Q: The target is the heat shock protein HSP20 from Syntrophoarchaeum, and the binder is a 91-residue minibinder. The structures and outcomes here are computed, not measured: no binder was made or tested, so every effect on binding is a prediction.

Target sequence: MVDLPEEVFTTPPRDPIVDLFLADGEIHVTCELLGVDEESIHVCVKERTLVIHATGGMDIHTREIWLPVPVETDEIKKHYKNGVLEIILKQRSS

Starting binder, the first baseline: MSLEEFRRRLKALIRYLEELIRLGRGRSAEFTRKLVKHNKIMLEKAKNAETVTVEPIGSPYIIMTELKDKNGNILAMSIMLFSDEERRILQ

The two are predicted to dock like this:
Amino acid sequence: MVDLPEEVFTTPPRDPIVDLFLADGEIHVTCELLGVDEESIHVCVKERTLVIHATGGMDIHTREIWLPVPVETDEIKKHYKNGVLEIILKQRSS
Amino acid sequence: MSLEEFRRRLKALIRYLEELIRLGRGRSAEFTRKLVKHNKIMLEKAKNAETVTVEPIGSPYIIMTELKDKNGNILAMSIMLFSDEERRILQ
Repeated sequence: MVDLPEEVFTTPPRDPIVDLFLADGEIHVTCELLGVDEESIHVCVKERTLVIHATGGMDIHTREIWLPVPVETDEIKKHYKNGVLEIILKQRSS
Repeated sequence: MSLEEFRRRLKALIRYLEELIRLGRGRSAEFTRKLVKHNKIMLEKAKNAETVTVEPIGSPYIIMTELKDKNGNILAMSIMLFSDEERRILQ
């Protein structure tokens, strides 16, 4: 009999995928990102995926968020305040 | 669900989120304020919508909401993680 995978018993509660909100040609991605150095936060878009990397103390934080529409990859705005990262993307017209 | 029922549930969700901010419960207040802002925009967009879709994607706690007009254009869309209480309100 195969034992249950260890991750079933040791996996922390699944972290939420953040609020993704699309309206008026803009995508706003808002996520809670506690315990990171603001200067360590890097965001980029690869194909249809928003990639967020950040570090804080000994922890490495990586998030990959699927985007429901194509976006402009060189117009990415980010703001980090009170443990909340807000990323603003523009929907690509095509 | 009908657009009328959706608008009623969305108003209830907004009030619940505002209460969480007031009580200092749940996610950080900064994050919850963004949720309130976005859901108020969703509520306004619902006035011009033809259809609404509310469905879980992958997990019962990750809900996609989409408003479309009569031509099939997306007026607003959200993908949001819900607590048990939030999910009960919207679903």

The first mutation is E85R, in the binder's helix 3. What does it do?

A: It is predicted to be advantageous, scoring plainly above the starting design, so R85 joins the baseline. Yet neither E85 nor R85 holds a steady contact with the target. The binder's pose shifts, and binder I79 now packs on the target's P68 while binder L81 packs on its I17. The mutation reverses a charge, but the contacts don't show why that should help.

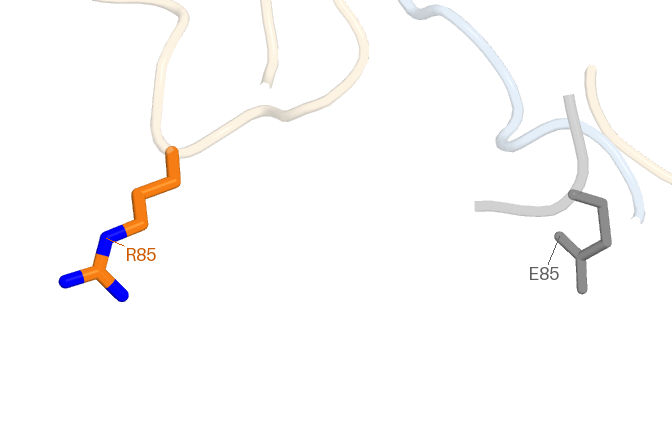
Close-up of E85R, with the old side chain in gray and the new one in orange; no target residue, which would be blue, is close enough to be drawn. Here and below, any dashes link polar atoms that lie close in one sampled model; only those that persist from model to model count as bonds in the text.

Q: With R85 in place, consider G26S, in a loop of the binder. Does a small polar side chain matter there?

A: It is predicted to be tolerated, scoring level with the baseline, which stays as it was. Position 26 has no steady target contact before or after. The pose shifts, and contacts are traded: binder S28 loses its hydrogen bonds to the target's E32 and L35 leaves D19, while M80 packs on D19 and the backbone of L81 hydrogen-bonds to it. These gains and losses may roughly cancel.

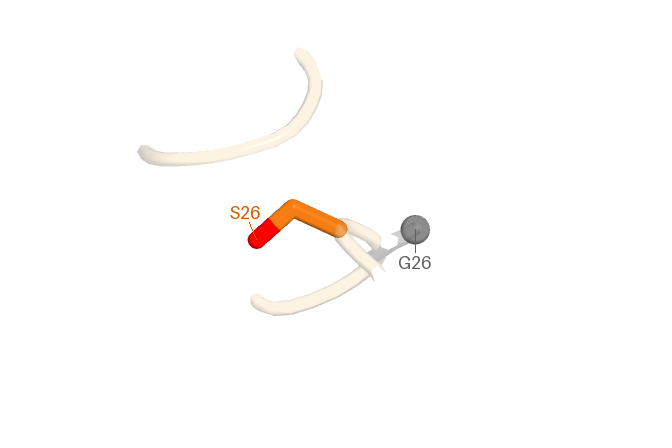
Close-up of G26S, with no target residue near enough to be drawn.

Q: Next is F31W, in helix 2. In the baseline, F31 packs on the target's P16, I17, V18, T30, C31 and V84. What does a larger aromatic residue do?

A: The score barely moves, so F31 stays. W31 still packs on I17, V18, T30 and C31, adds D19 and E32, and hydrogen-bonds to D19, but it gives up P16 and V84. Elsewhere, S28 loses its hydrogen bonds to E32. Both side chains are large and aromatic, which probably explains why either can fill this site.

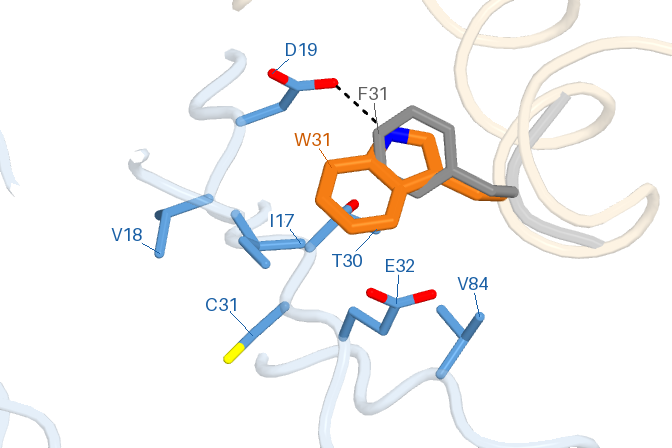
Close-up of F31W, with the target's I17, V18, D19, T30, C31, E32 and V84.

Q: Now V54E, in strand 1 of the binder, which puts an acid where there was a nonpolar side chain. How does it fare?

A: This one is predicted to be damaging: it scores below the baseline, and V54 is kept. Neither residue makes a steady target contact. The pose shifts and binder I79 no longer packs on the target's P68, a small loss that may not account for the whole drop. A charge replacing a nonpolar side chain could also disturb the binder itself, though the contacts can't confirm it.

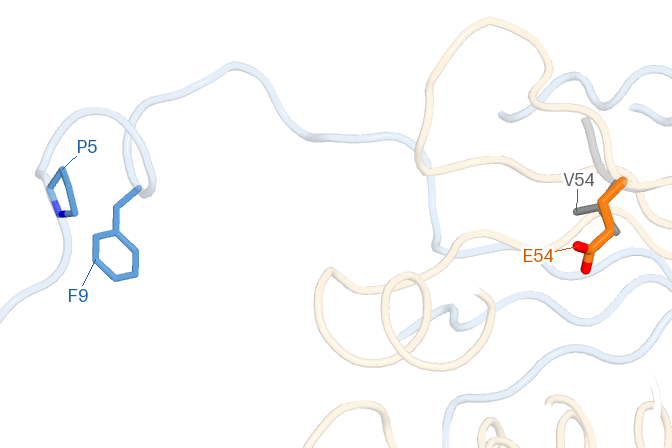
Close-up of V54E, with the target's P5 and F9.

Q: What about R87Y, in helix 3, two residues along from R85?

A: It is predicted to be tolerated, with no real change in score, and R87 remains. Neither side chain steadily touches the target. In the shifted pose, binder A76 gains packing on the target's F21, and D19 gains contacts with M80 and the backbone of L81. Against that, S28 loses its hydrogen bonds to E32, and H38 loses its own to D19.

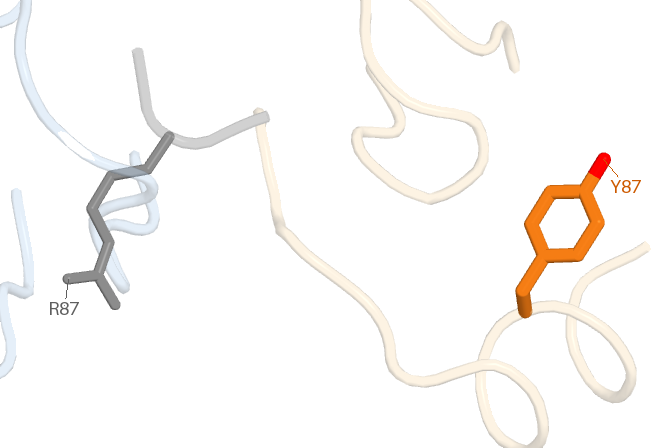
Close-up of R87Y, with no target residue near enough to be drawn.

Q: Take R27M, in the loop before helix 2. R27 only brushes the target's E32. Does a nonpolar side chain do more?

A: It makes more contact but scores about the same as the baseline, so R27 stays. M27 packs on the target's I17, a sensible match of two nonpolar side chains. That added packing isn't predicted to improve the design.

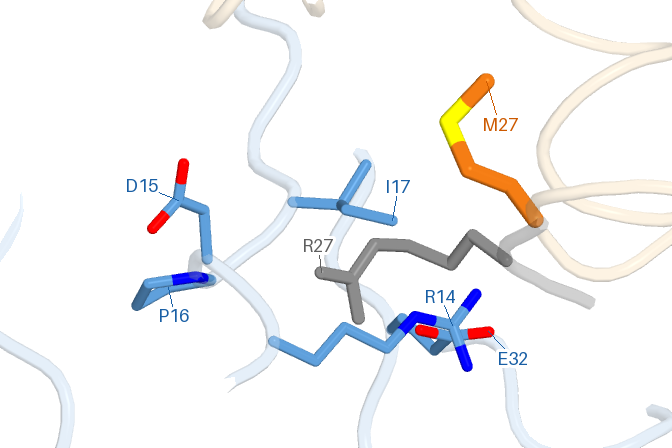
Close-up of R27M, with the target's R14, D15, P16, I17 and E32.

Q: L35K changes the middle of helix 2. L35 packs on the target's P16 and D19. What happens when it becomes a lysine?

A: The mutation is predicted to be advantageous. It scores plainly above the baseline, and K35 is carried forward alongside R85. The lysine gives up the packing on P16 but forms a salt bridge with D19, whose negative charge leucine could not pair with; that is the likeliest reason for the gain. The pose also shifts: E30 packs on the target's K81, A76 on F21 and M80 on D19, while S28 loses its hydrogen bonds to E32 and H38 its own to D19.

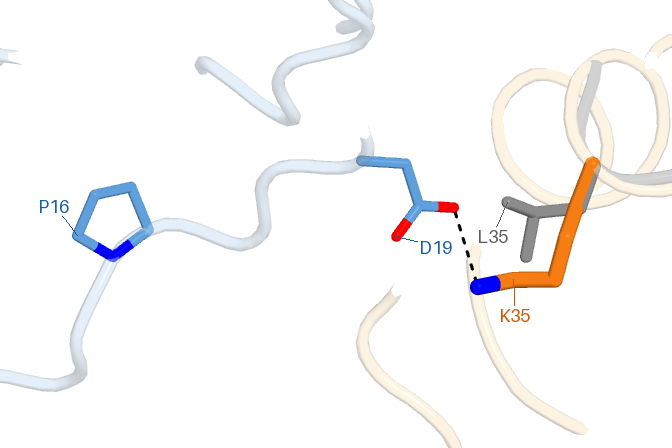
Close-up of L35K, with the target's P16 and D19.

Q: From the baseline with R85 and K35, try M77R, in strand 3. M77 packs on the target's P68, and its backbone pairs with that of L22. What does arginine change?

A: Very little in the score, so M77 stays. R77 loses the packing on P68 but keeps the backbone hydrogen bonding with L22, and neighboring I79 now packs on the target's L20. The preserved backbone pairing may be why the swap is tolerated.

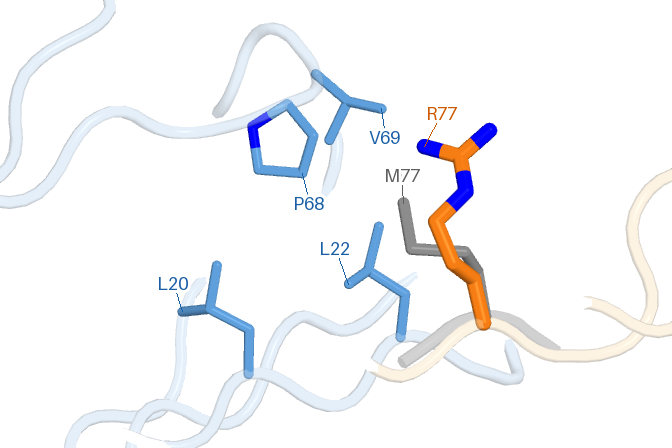
Close-up of M77R, with the target's L20, L22, P68 and V69.

Q: E30M removes a charge from helix 2. E30 packs on the target's K81, N82 and V84. Is the charge needed?

A: Apparently not: the mutation is predicted to be tolerated, level with the baseline, which keeps E30. M30 packs on the same three residues. The unchanged contacts fit the unchanged score.

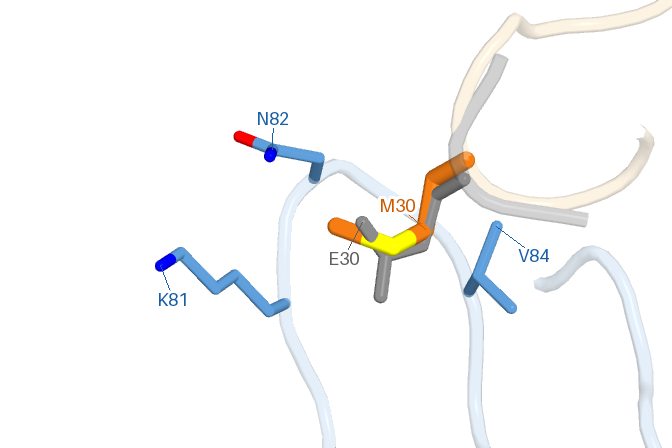
Close-up of E30M, with the target's K81, N82 and V84.

Q: Then L81S, in strand 3. L81 packs on the target's I17, and its backbone hydrogen-bonds to D19. What does a small polar residue do?

A: It scores about the same, and L81 is retained. S81 loses the packing on I17, but the backbone hydrogen bond to D19 survives. That bond does not depend on the side chain, which may be why the loss costs so little.

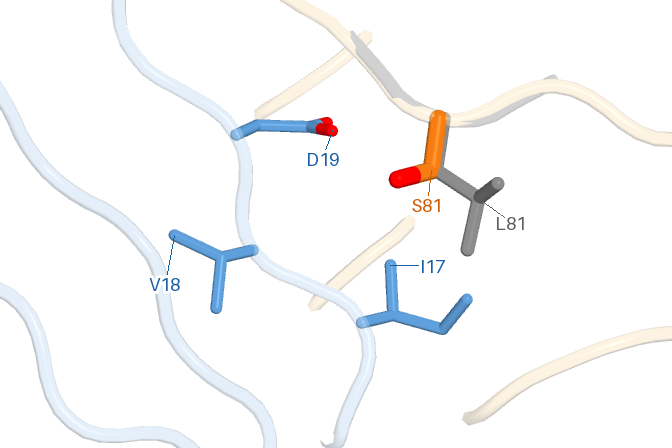
Close-up of L81S, with the target's I17, V18 and D19.

Q: F82M sits just after it, in a loop. F82 has no steady target contact. Does methionine alter anything?

A: Not measurably in the score; the baseline stands with F82. M82 doesn't reach the target either, although F31 stops packing on the target's C31 and M80 stops packing on F21. Those losses have no visible cost in the prediction, and the contacts don't say why.

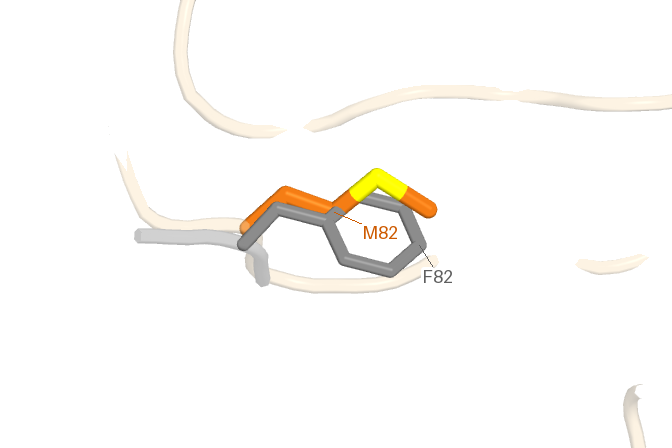
Close-up of F82M, with no target residue near enough to be drawn.

Q: In strand 3, I79F brings in an aromatic ring. The backbone of I79 pairs with that of the target's L20. What does phenylalanine add?

A: It adds contacts but no predicted advantage, so I79 remains. F79 keeps the backbone pairing and packs on L20 and P68, while S78 gains packing on F21. The larger side chain plausibly reaches more of the surface, yet the score stays level.

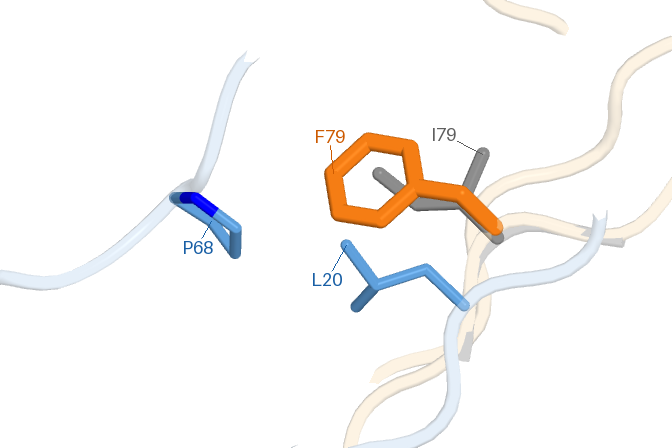
Close-up of I79F, with the target's L20 and P68.

Q: Back to position 30 with E30R, which reverses the charge near the target's K81. What follows?

A: It is predicted to be tolerated, on a par with the baseline, and E30 is kept. R30 still packs on K81 and V84, but it loses N82 and places a like charge near K81. F31 also stops packing on V84. The like charges might be expected to hurt, but no penalty appears.

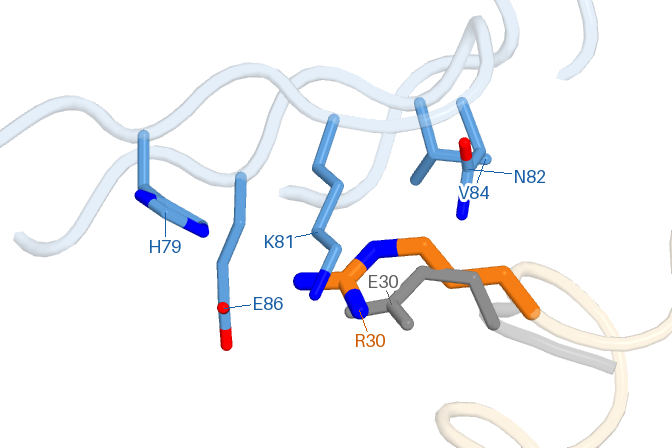
Close-up of E30R, with the target's H79, K81, N82, V84 and E86.

Q: L81V trims the side chain at 81 but keeps it nonpolar. Does that register?

A: No clear difference emerges, and L81 stays. V81 packs on the target's I17, and its backbone still hydrogen-bonds to D19. Binder E30 loses its packing on K81. The similar chemistry of the two side chains fits the level score.

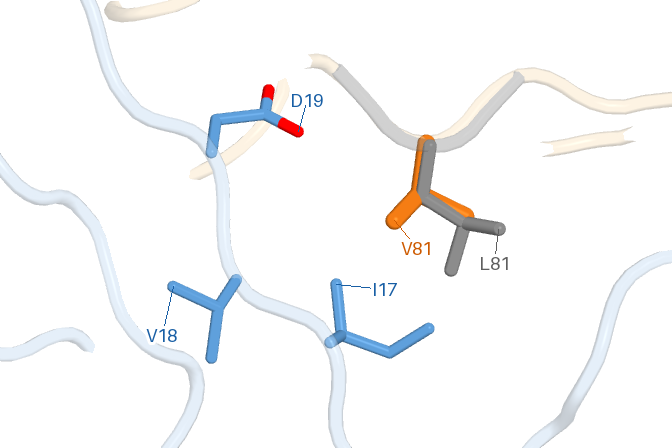
Close-up of L81V, with the target's I17, V18 and D19.

Q: E30D keeps the acid but shortens it. How does that compare?

A: It scores level with the baseline, which keeps E30. D30 hydrogen-bonds to the target's N82 and packs on N82 and V84, but no longer packs on K81, perhaps because it is shorter.

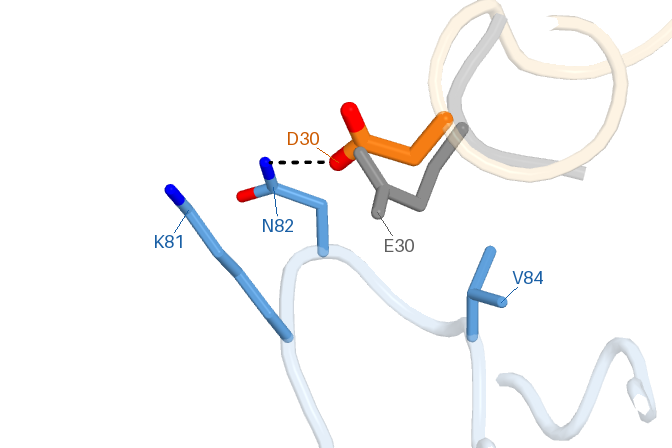
Close-up of E30D, with the target's K81, N82 and V84.

Q: I41V makes a similar small trim in helix 2, where I41 packs on the target's F21. Is the contact kept?

A: It is, and the mutation is predicted to be tolerated; the baseline keeps I41. V41 also packs on F21, and a slightly smaller nonpolar side chain seems to serve there equally well.

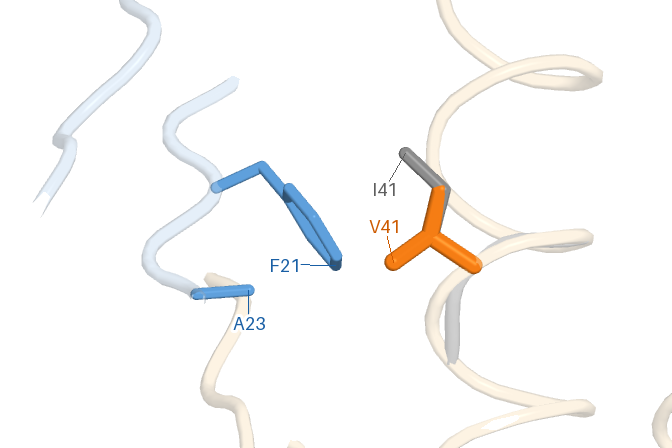
Close-up of I41V, with the target's F21 and A23.

Q: L75R puts a positive charge at the start of strand 3, near the target's L22, A23 and D24. Does it find a partner in D24?

A: No salt bridge forms, and the score is about the same, so L75 stays. Like the leucine, R75 only grazes those three residues. Nearby, A76 loses its packing on the target's F21, without a visible penalty.

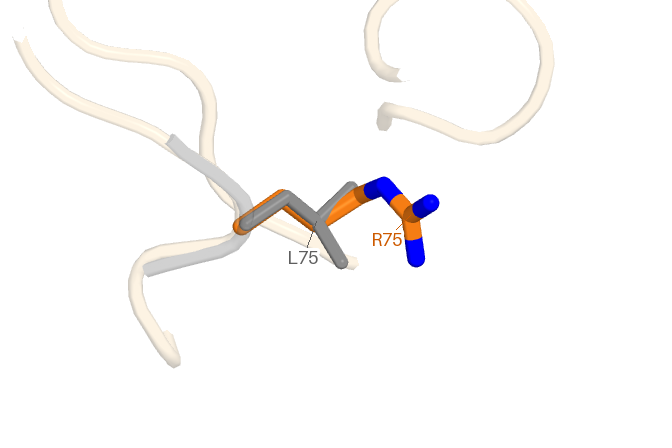
Close-up of L75R, with no target residue near enough to be drawn.

Q: And L81D, which places an acid beside the target's D19?

A: It too is predicted to be tolerated, neither above nor below the baseline, which is unchanged. D81 still packs on I17, and its backbone keeps the hydrogen bond to D19. Two acids close together might be expected to repel, but the prediction shows no cost.

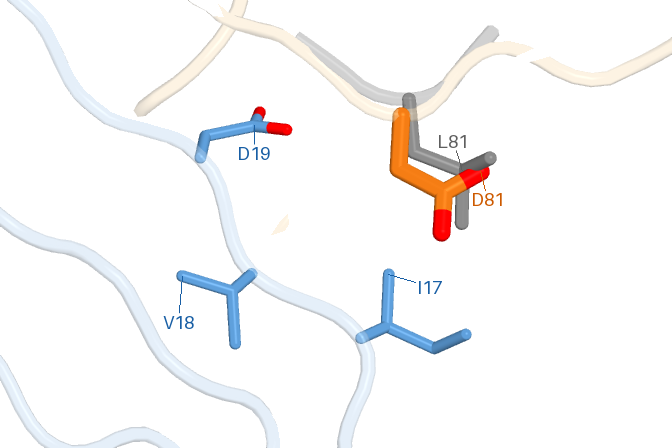
Close-up of L81D, with the target's I17, V18 and D19.

Q: Which design ends up best overall?

A: The one carrying E85R and L35K, predicted to be far better than the starting design.

Best design: MSLEEFRRRLKALIRYLEELIRLGRGRSAEFTRKKVKHNKIMLEKAKNAETVTVEPIGSPYIIMTELKDKNGNILAMSIMLFSDRERRILQ

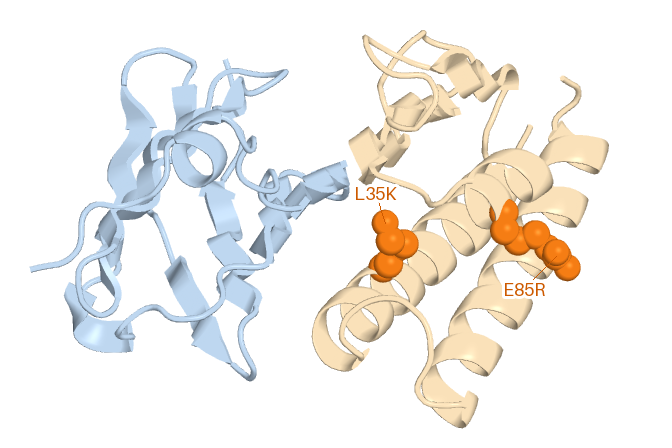
The whole complex, with the target in pale blue, the binder in pale orange, and the side chains that differ from the start as orange spheres.

Q: What, then, does this target want from a binder?

A: The predictions favor a helix and a strand working together. On helix 2, position 35 is the clearest lesson: a lysine that can pair with the target's D19 is preferred to leucine. K34 and K45 make similar salt bridges with E86 and D24, though neither was varied. Position 31 suits a large aromatic, either F or W. Position 41 needs a nonpolar side chain to meet F21, and I or V will do; H38 and M42 pack there too, but are untested.

On strand 3, backbone pairing from 77 and 79 to the target's L22 and L20 persists through every mutation tried there, as does the backbone bond from 81 to D19. The side chains have more freedom: 77 accepts R, 79 accepts F, and 81 accepts S, V or D. Position 30 is similarly permissive, taking M, R or D.

Away from the interface, R85 is favored over E85, for reasons the contacts leave open. The one thing to avoid on this evidence is an acid at position 54. More broadly, added contacts alone are a poor guide: M27 and F79 both gain packing without a predicted benefit.